Side-chain swaps in a nanobody against RsfS

The target is the ribosomal silencing factor RsfS: MQNEELVQLAVAALEDMKAKDITVIDVRGKTSVTDFMVIASGTSSRHVKSLADNVLEKVKEQGVRPIGSEGLDSGEWALLDLGDVVVHAMQVATRQFYDLERLWQGAEQSRAQHGGTQGYEPPDFDKE

The starting nanobody, numbered sequentially along its chain: EVQLVESGGGLVQTGGSLRLSCTASGSFLSAALIGWYRQVPGTQYELVAGILLRRIPFYEDSVKGRFTISRDNAKNTLYLQMNSLKPEDTGMYYCAGLDLKDPDRSWGQGTQVTVSS

Structure prediction before any mutation:
């Protein structure tokens, strides 16, 4: 399956389970081992687990063999390694707190992002 | 409680190299996300390089091709090889890990990297 098709399959599976704020980021500029990050929010641990489970089910139905998964038990931040695509299903607060998608957005090749800025702001680890 | 100790920083001229080490206790290297962050005075921390899901090394655009992240599981140590250093790489470098079962991030005290013109 082409990596763009895999992205669309993952996005469709997330939409099917009512994921919030689905973002696709091209990371080919940041790594040579995968091509895209797909980031989506869930409203609870149960919702995050449902998002991740549906992505796994739908990609397997199309013959994609996931390399691995992490974080399904807690449901705060589930990571799914599909090879050319990595899916992040995160609770809203967890996504805001870590804000790791800013790190990856510098590699995105979108027309609107052509003049992207240097020096992404990392997550604020000193917040309390 | 995870203990993290960064080392290998120092003063180096533009174009030079340094190798940073982060030695950890516990299961640090098995975390879903491990990596190196840096802070330039007056700025927020930025993730410089990391390893996602024990398989996917990734790099900030400004360091890709110059920095290499790696690990030695037997020594429970994370490395950052920094080549072709530039003054813009100056900062305090920290290693960190994030375990998705318990998303409590651990930090070391950092190691200073200073790149002179």
């Amino acid at each position: 399956m082409q990596n763009e098709e895999l992205v669309q399959l993952a996005v469709a599976a997330l939409e099917d389970m009512k994921a919030k704020d689905i973002t696709v980021i091209d990371v080919r500029g940041k790594t040579s081992v995968t091509d895209f990050m797909v980031i989506a929010s869930g409203t609870s641990s149960r919702h995050v687990k449902s998002l991740a489970d549906n992505v796994l089910e739908k990609v397997k139905e199309q013959g994609v063999r996931p390399i691995g998964s992490e974080g399904l038990d807690s449901g705060e931040w589930a990571l799914l390694d599909l090879g050319d695509v990595v899916v992040h299903a995160m609770q809203v607060a967890t996504r805001q707190f870590y804000d790791l998608e800013r790190l990856w957005q510098g590699a995105e090749q979108s027309r609107a992002q052509h003049g992207g800025t240097q020096g992404y702001e990392p997550p604020d680890f000193d917040k309390e | 409680e995870v203990q993290l100790v960064e080392s290998g920083g120092g003063l180096v001229q533009t174009g030079g190299s340094l190798r940073l080490s982060c030695t950890a206790s516990g299961s640090f290297l098995s975390a879903a996300l491990i990596g190196w962050y840096r802070q330039v005075p007056g700025t927020q921390y930025e993730l410089v390089a990391g390893i996602l899901l024990r398989r996917i090394p990734f790099y900030e655009d400004s360091v890709k091709g110059r920095f290499t992240i790696s690990r030695d599981n037997a020594k429970n140590t994370l490395y950052l090889q920094m080549n072709s250093l530039k003054p813009e790489d100056t900062g305090m470098y920290y290693c960190a890990g994030l375990d998705l079962k318990d998303p409590d991030r651990s930090w070391g005290q950092g190691t200073q990297v200073t790149v002179s013109s």

Every structure and every effect on binding described here is a computer prediction, not a measurement.

With the starting nanobody as the baseline, what do the CDR2 swaps I56→L and Y59→Q do?

Result: They are predicted to destabilize the complex greatly. In the baseline, I56 rests against target T31, V33 and T34, and Y59 shares a backbone hydrogen bond with target K30. The new design has no reliable pose, so its contacts are unknown and either swap could be responsible.

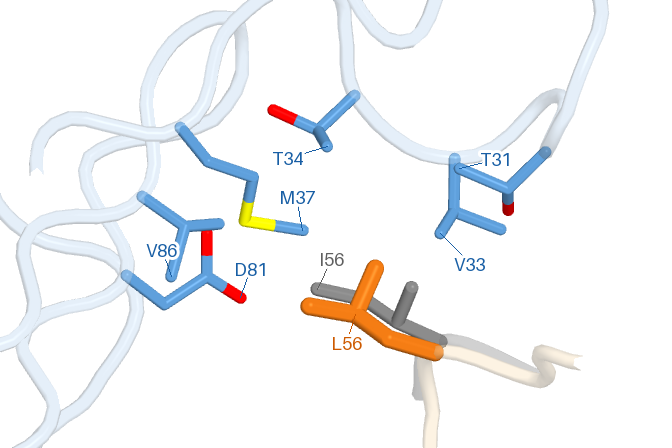
I56→L near target T31, V33 and T34, with the old side chain gray, the new one orange and target residues blue. Here and below, any dashes link polar atoms that lie close in one sampled model; only those that persist from model to model count as bonds in the text.

What about R55→H with I56→V, in the same loop?

Result: Strong destabilization is predicted, with no dependable pose. Binder R55 forms a salt bridge with target D81 and a hydrogen bond to the backbone of target G83. Histidine, shorter and mostly neutral, may manage neither, while valine offers less surface for packing.

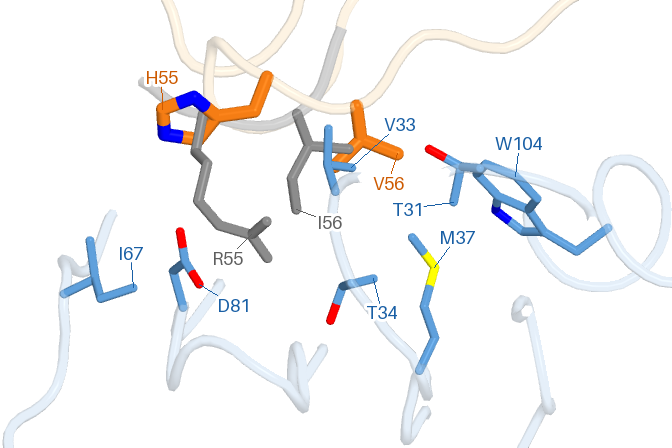
R55→H and I56→V beside target T31, V33, T34 and D81.

How does the complex respond to L33→Y in CDR1 and L100→G in CDR3?

Result: It is predicted to become far less stable, and the binder's placement is uncertain. Binder L33 only grazes target W77, whereas binder L100 lies against target E70, G71, W77 and L79. Glycine removes that side chain, a plausible cause, although the bulky tyrosine may contribute.

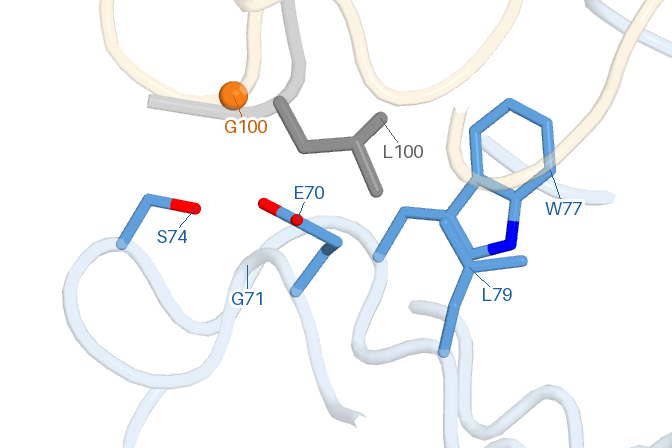
L100→G among target E70, G71, W77 and L79.

What happens with F58→W alone, in CDR2?

Result: This swap is predicted to destabilize the complex severely. The phenylalanine nestles against target K30, L103 and W104. Tryptophan is also aromatic but may be too large for that space, though there is no trustworthy pose in which to check.

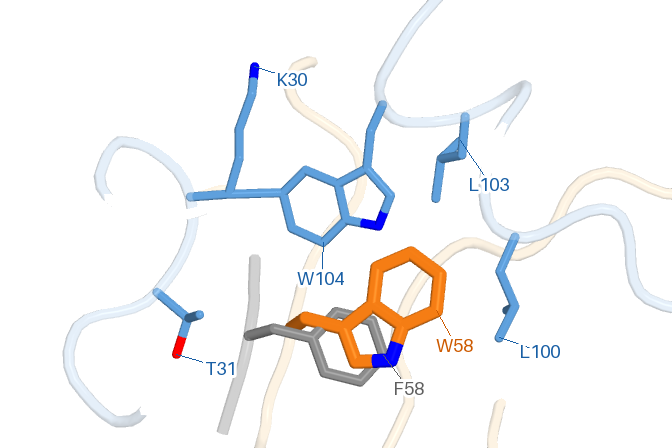
F58→W next to target K30, L103 and W104.

Where do L53→R in CDR2 and L100→S in CDR3 lead?

Result: The prediction is a large loss of stability, without a settled pose. Both leucines touch target E70 and L79, and binder L53 also meets target D81. Despite those nearby acids, polar replacements may serve poorly as cover for the target's hydrophobic L79.

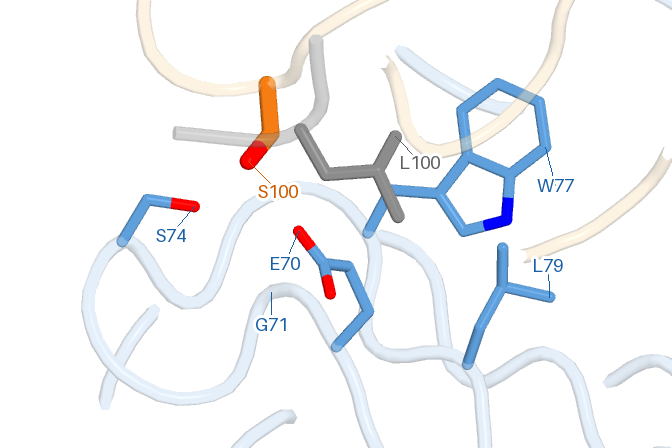
L100→S, laid onto the baseline pose, near target E70, W77 and L79.

What follows from pairing R55→M in CDR2 with P103→H in CDR3?

Result: The pair is predicted to be strongly destabilizing, and no clear pose emerges. Methionine lacks the charge that pairs R55 with target D81. Binder P103 touches target E76 and hydrogen-bonds through its backbone to target Y98, so either site could account for the loss.

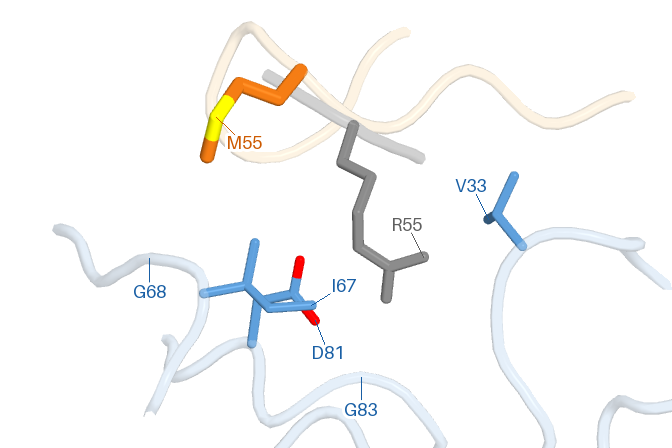
R55→M near target I67, D81 and G83.

What does L33→E in CDR1 do by itself?

Result: It is predicted to destabilize the complex sharply, leaving the pose undefined. The leucine's faint contact with target W77 hardly explains so much. Perhaps a charge is costly beside that nonpolar ring, or perhaps the binder's own loop is disturbed.

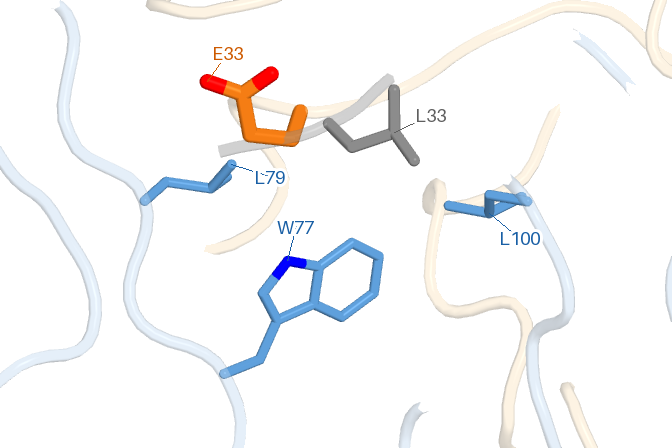
L33→E, overlaid on the baseline pose, beside target W77 and L79.

How does a design with R55→I in CDR2 and P103→S in CDR3 fare?

Result: Predicted stability falls steeply, and the binder cannot be placed reliably. Isoleucine cannot make arginine's salt bridge to target D81, and serine gives up proline's rigidity. Suspicion gathers on losing R55, although that swap again has company.

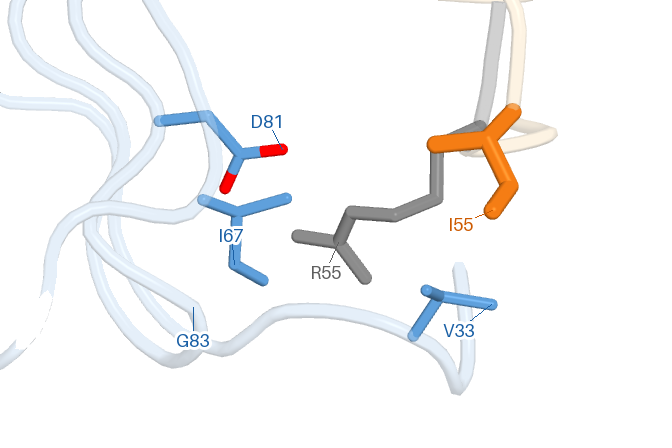
R55→I, set on the baseline pose, near target V33, I67, D81 and G83.

What if CDR2 takes two aromatic rings, through L53→Y and R55→F?

Result: Together they are predicted to destabilize the complex heavily, with no convincing pose. Both original side chains meet target D81, one by packing and one by charge. The rings may crowd this spot while leaving the acid without a partner. None of the swaps so far is kept.

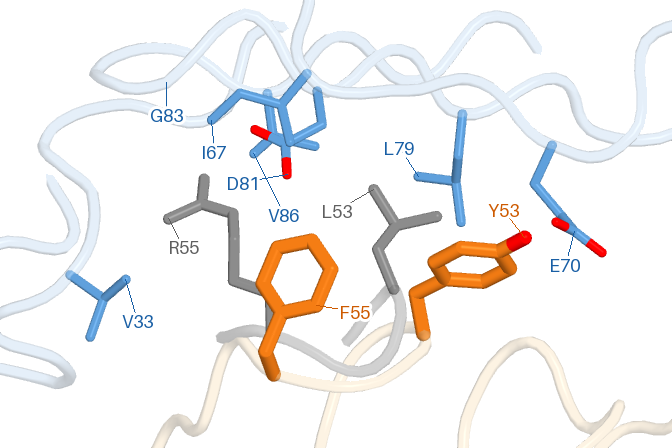
L53→Y and R55→F, placed on the baseline pose, around target E70, L79 and D81.

What is the effect of K101→S in CDR3?

Result: Predicted stability is essentially unchanged. Neither lysine nor serine holds a consistent contact with the target, which probably explains the tolerance, although the pose does shift. The baseline keeps its lysine.

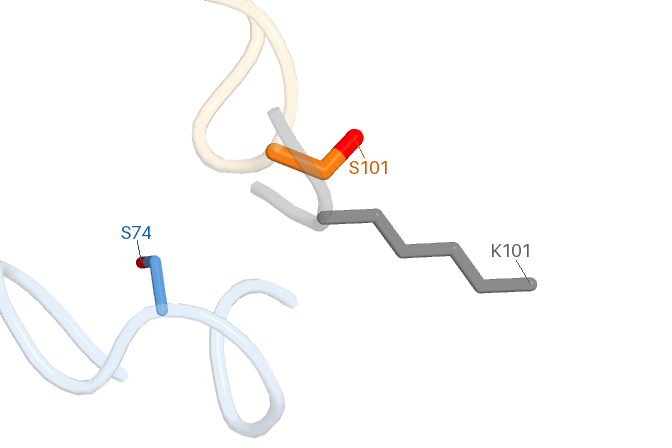
K101→S with target S74.

And I56→D on its own, in CDR2?

Result: A much less stable complex is predicted, with no credible pose. Isoleucine offers nonpolar surface to target T31, V33 and T34, where a charged aspartate would be costly to bury. The leucine and valine designs hint that exact shape matters too, but each carries a second swap. I56 stays.

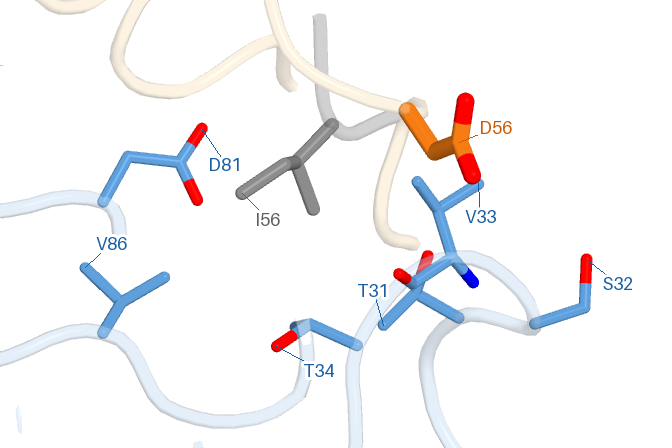
I56→D, superimposed on the baseline pose, near target T31, V33, T34 and D81.

What comes of P103→M in CDR3?

Result: The swap is predicted to stabilize the complex, and this design becomes the baseline. Proline touches target E76 and makes a backbone hydrogen bond to target Y98, whereas methionine lies against target E76, W77 and Y98. Its long, flexible, nonpolar side chain plausibly suits the two aromatic rings. Elsewhere, binder R105 gains contact with target F97, while binder L100 and W107 let go of target G71 and F125, respectively. Proline is thus dispensable here, which the designs that also changed R55 could not reveal.

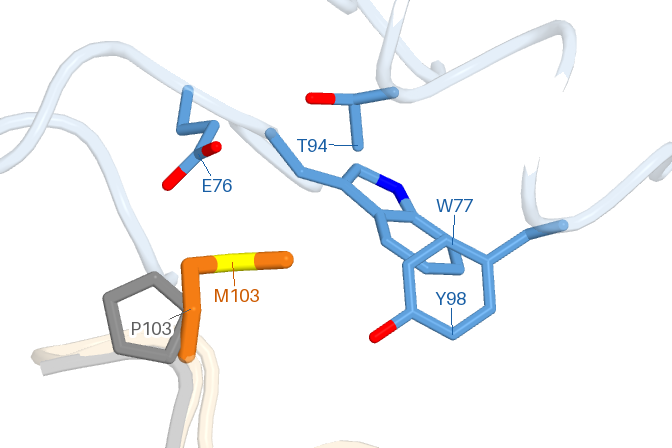
P103→M beside target E76, W77 and Y98.

How does A32→Y in CDR1 compare with this baseline?

Result: It is predicted to destabilize the complex greatly and is dropped. Tyrosine keeps alanine's contact with target E70 and adds a hydrogen bond to it, and binder L53 picks up target V86. However, binder M103 loses target Y98, and binder R105 loses target F97. The larger ring may nudge CDR3 away from these aromatics, at a cost that one hydrogen bond cannot repay.

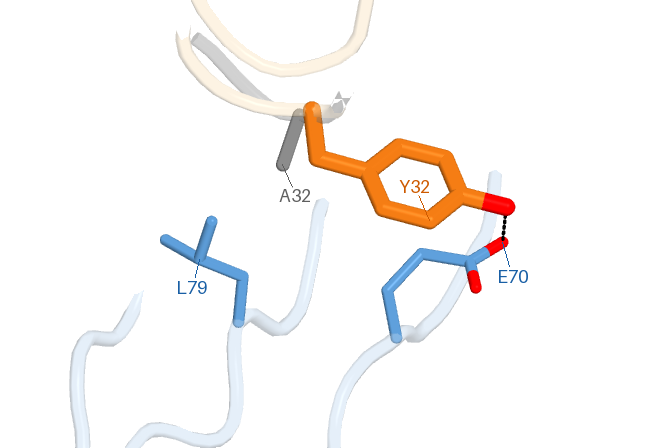
A32→Y near target E70 and L79.

What do L52→E and Y59→G bring to CDR2?

Result: Destabilization is predicted, so neither is kept. Binder L52 sits against target M37, L79 and W104, and glutamate trades that packing for hydrogen bonds to target H88 and W104. Glycine at 59 loses the backbone bond to target K30 and merely brushes target L103. The binder gains contacts with target W77, W104 and F125, but its I56 and P57 part from target T31, and its R55 from target I67. A charge in a greasy patch and a loosened backbone are both plausible causes.

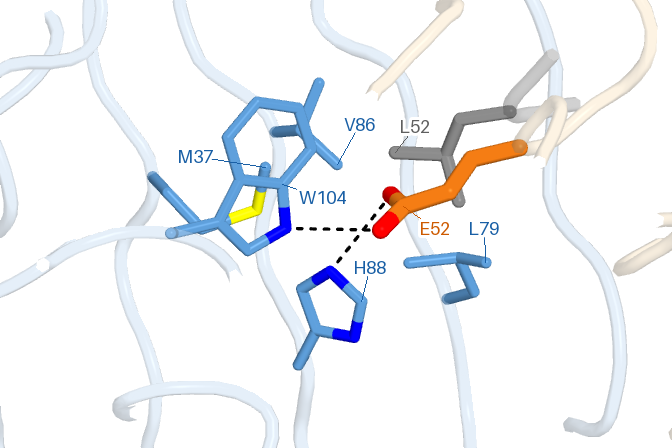
L52→E among target M37, L79, H88 and W104.

What does L98→Q in CDR3 do to the complex?

Result: It is predicted to leave stability about where it was. Leucine touches target W77 and Y98, while glutamine gives up W77, stays against Y98 and hydrogen-bonds to it. The gain and loss seem to cancel, and the baseline retains leucine.

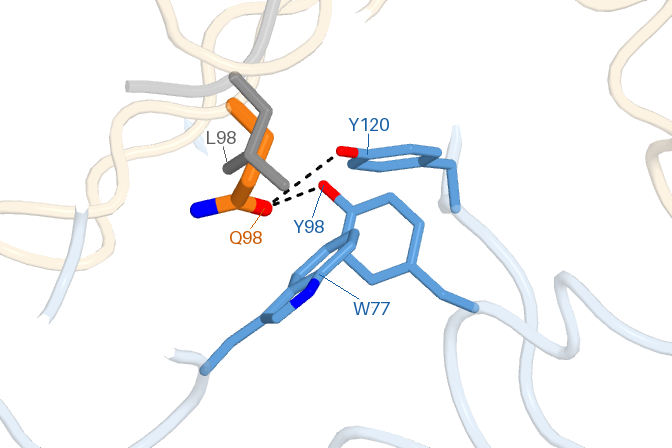
L98→Q beside target W77 and Y98.

How about K101→R, also in CDR3?

Result: No appreciable change in stability is predicted, and the swap is not carried forward. In this baseline the lysine only skims target E70 and S74, whereas arginine settles against E70. Binder L100 gains a backbone hydrogen bond to that same glutamate and binder F58 reaches target L103, but binder L52 loses target W104. As with serine, the side chain at 101 appears to matter little.

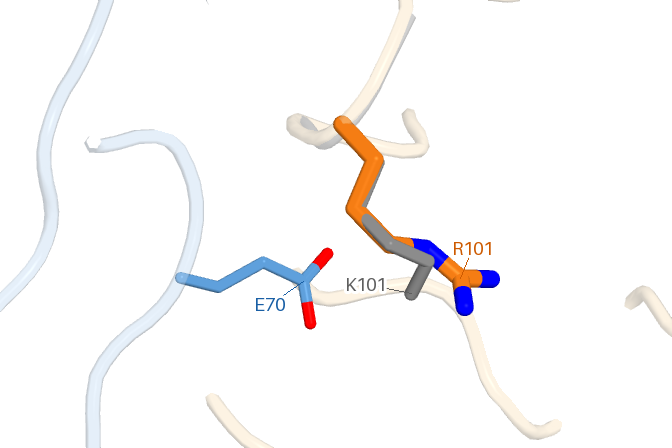
K101→R with target E70.

What happens when L33→I in CDR1 joins R105→E in CDR3?

Result: The two are predicted to stabilize the complex, and both enter the baseline. Leucine at 33 has no regular contact by this stage, but isoleucine rests on target W77. Arginine at 105 lies against target F97, Y98 and P123, whereas glutamate hydrogen-bonds to Y98. Binder K101 also comes up against target E70. Better nonpolar packing, the new hydrogen bond or both may be at work, since neither swap is tested alone.

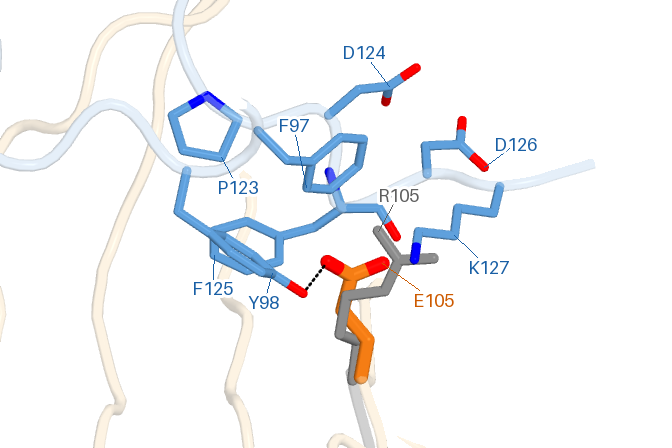
R105→E near target F97, Y98 and P123.

The best design overall carries L33→I, P103→M and R105→E. It is predicted to form a far more stable complex than the starting nanobody, with moderate confidence in the modelled interface.

Its sequence is: EVQLVESGGGLVQTGGSLRLSCTASGSFLSAAIIGWYRQVPGTQYELVAGILLRRIPFYEDSVKGRFTISRDNAKNTLYLQMNSLKPEDTGMYYCAGLDLKDMDESWGQGTQVTVSS

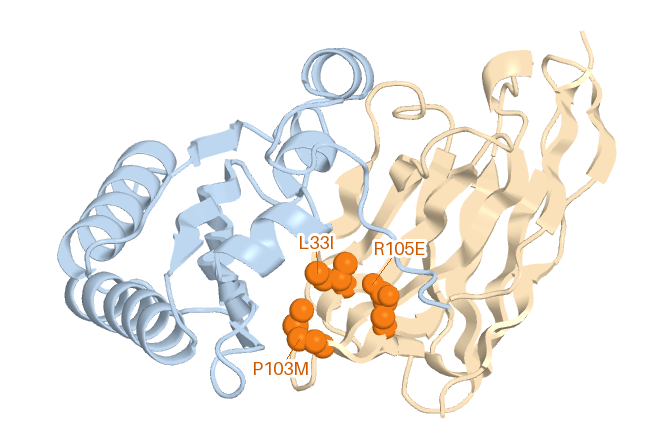
The whole final complex, with the target pale blue, the binder pale orange and the side chains from L33→I, P103→M and R105→E as orange spheres.

So what does RsfS want from a binder? In CDR2, the predictions favor the starting residues: leucines at 52 and 53 for target M37, W104 and L79, arginine at 55 for target D81, isoleucine at 56 for target T31 and V33, and phenylalanine at 58 for target W104. Backbone hydrogen bonds from binder P57 and Y59 hold target T31 and K30, while binder R54 and D61 form salt bridges with target E70 and K30.

Around target W77, they favor nonpolar side chains, namely binder I33, L100 and M103, with the clearest evidence of a gain for the methionine. Binder E105 offers a hydrogen bond to target Y98, though its benefit cannot be separated from that of I33. Binder positions 98 and 101 tolerate the swaps tried.

The predictions disfavor acids at binder positions 33 and 56 and larger side chains at 32 and 58. On the evidence of paired swaps, they also discourage giving up the binder's R55 or its leucines at 52, 53 and 100. A new hydrogen bond is no guarantee of a predicted gain when existing packing is lost along the way.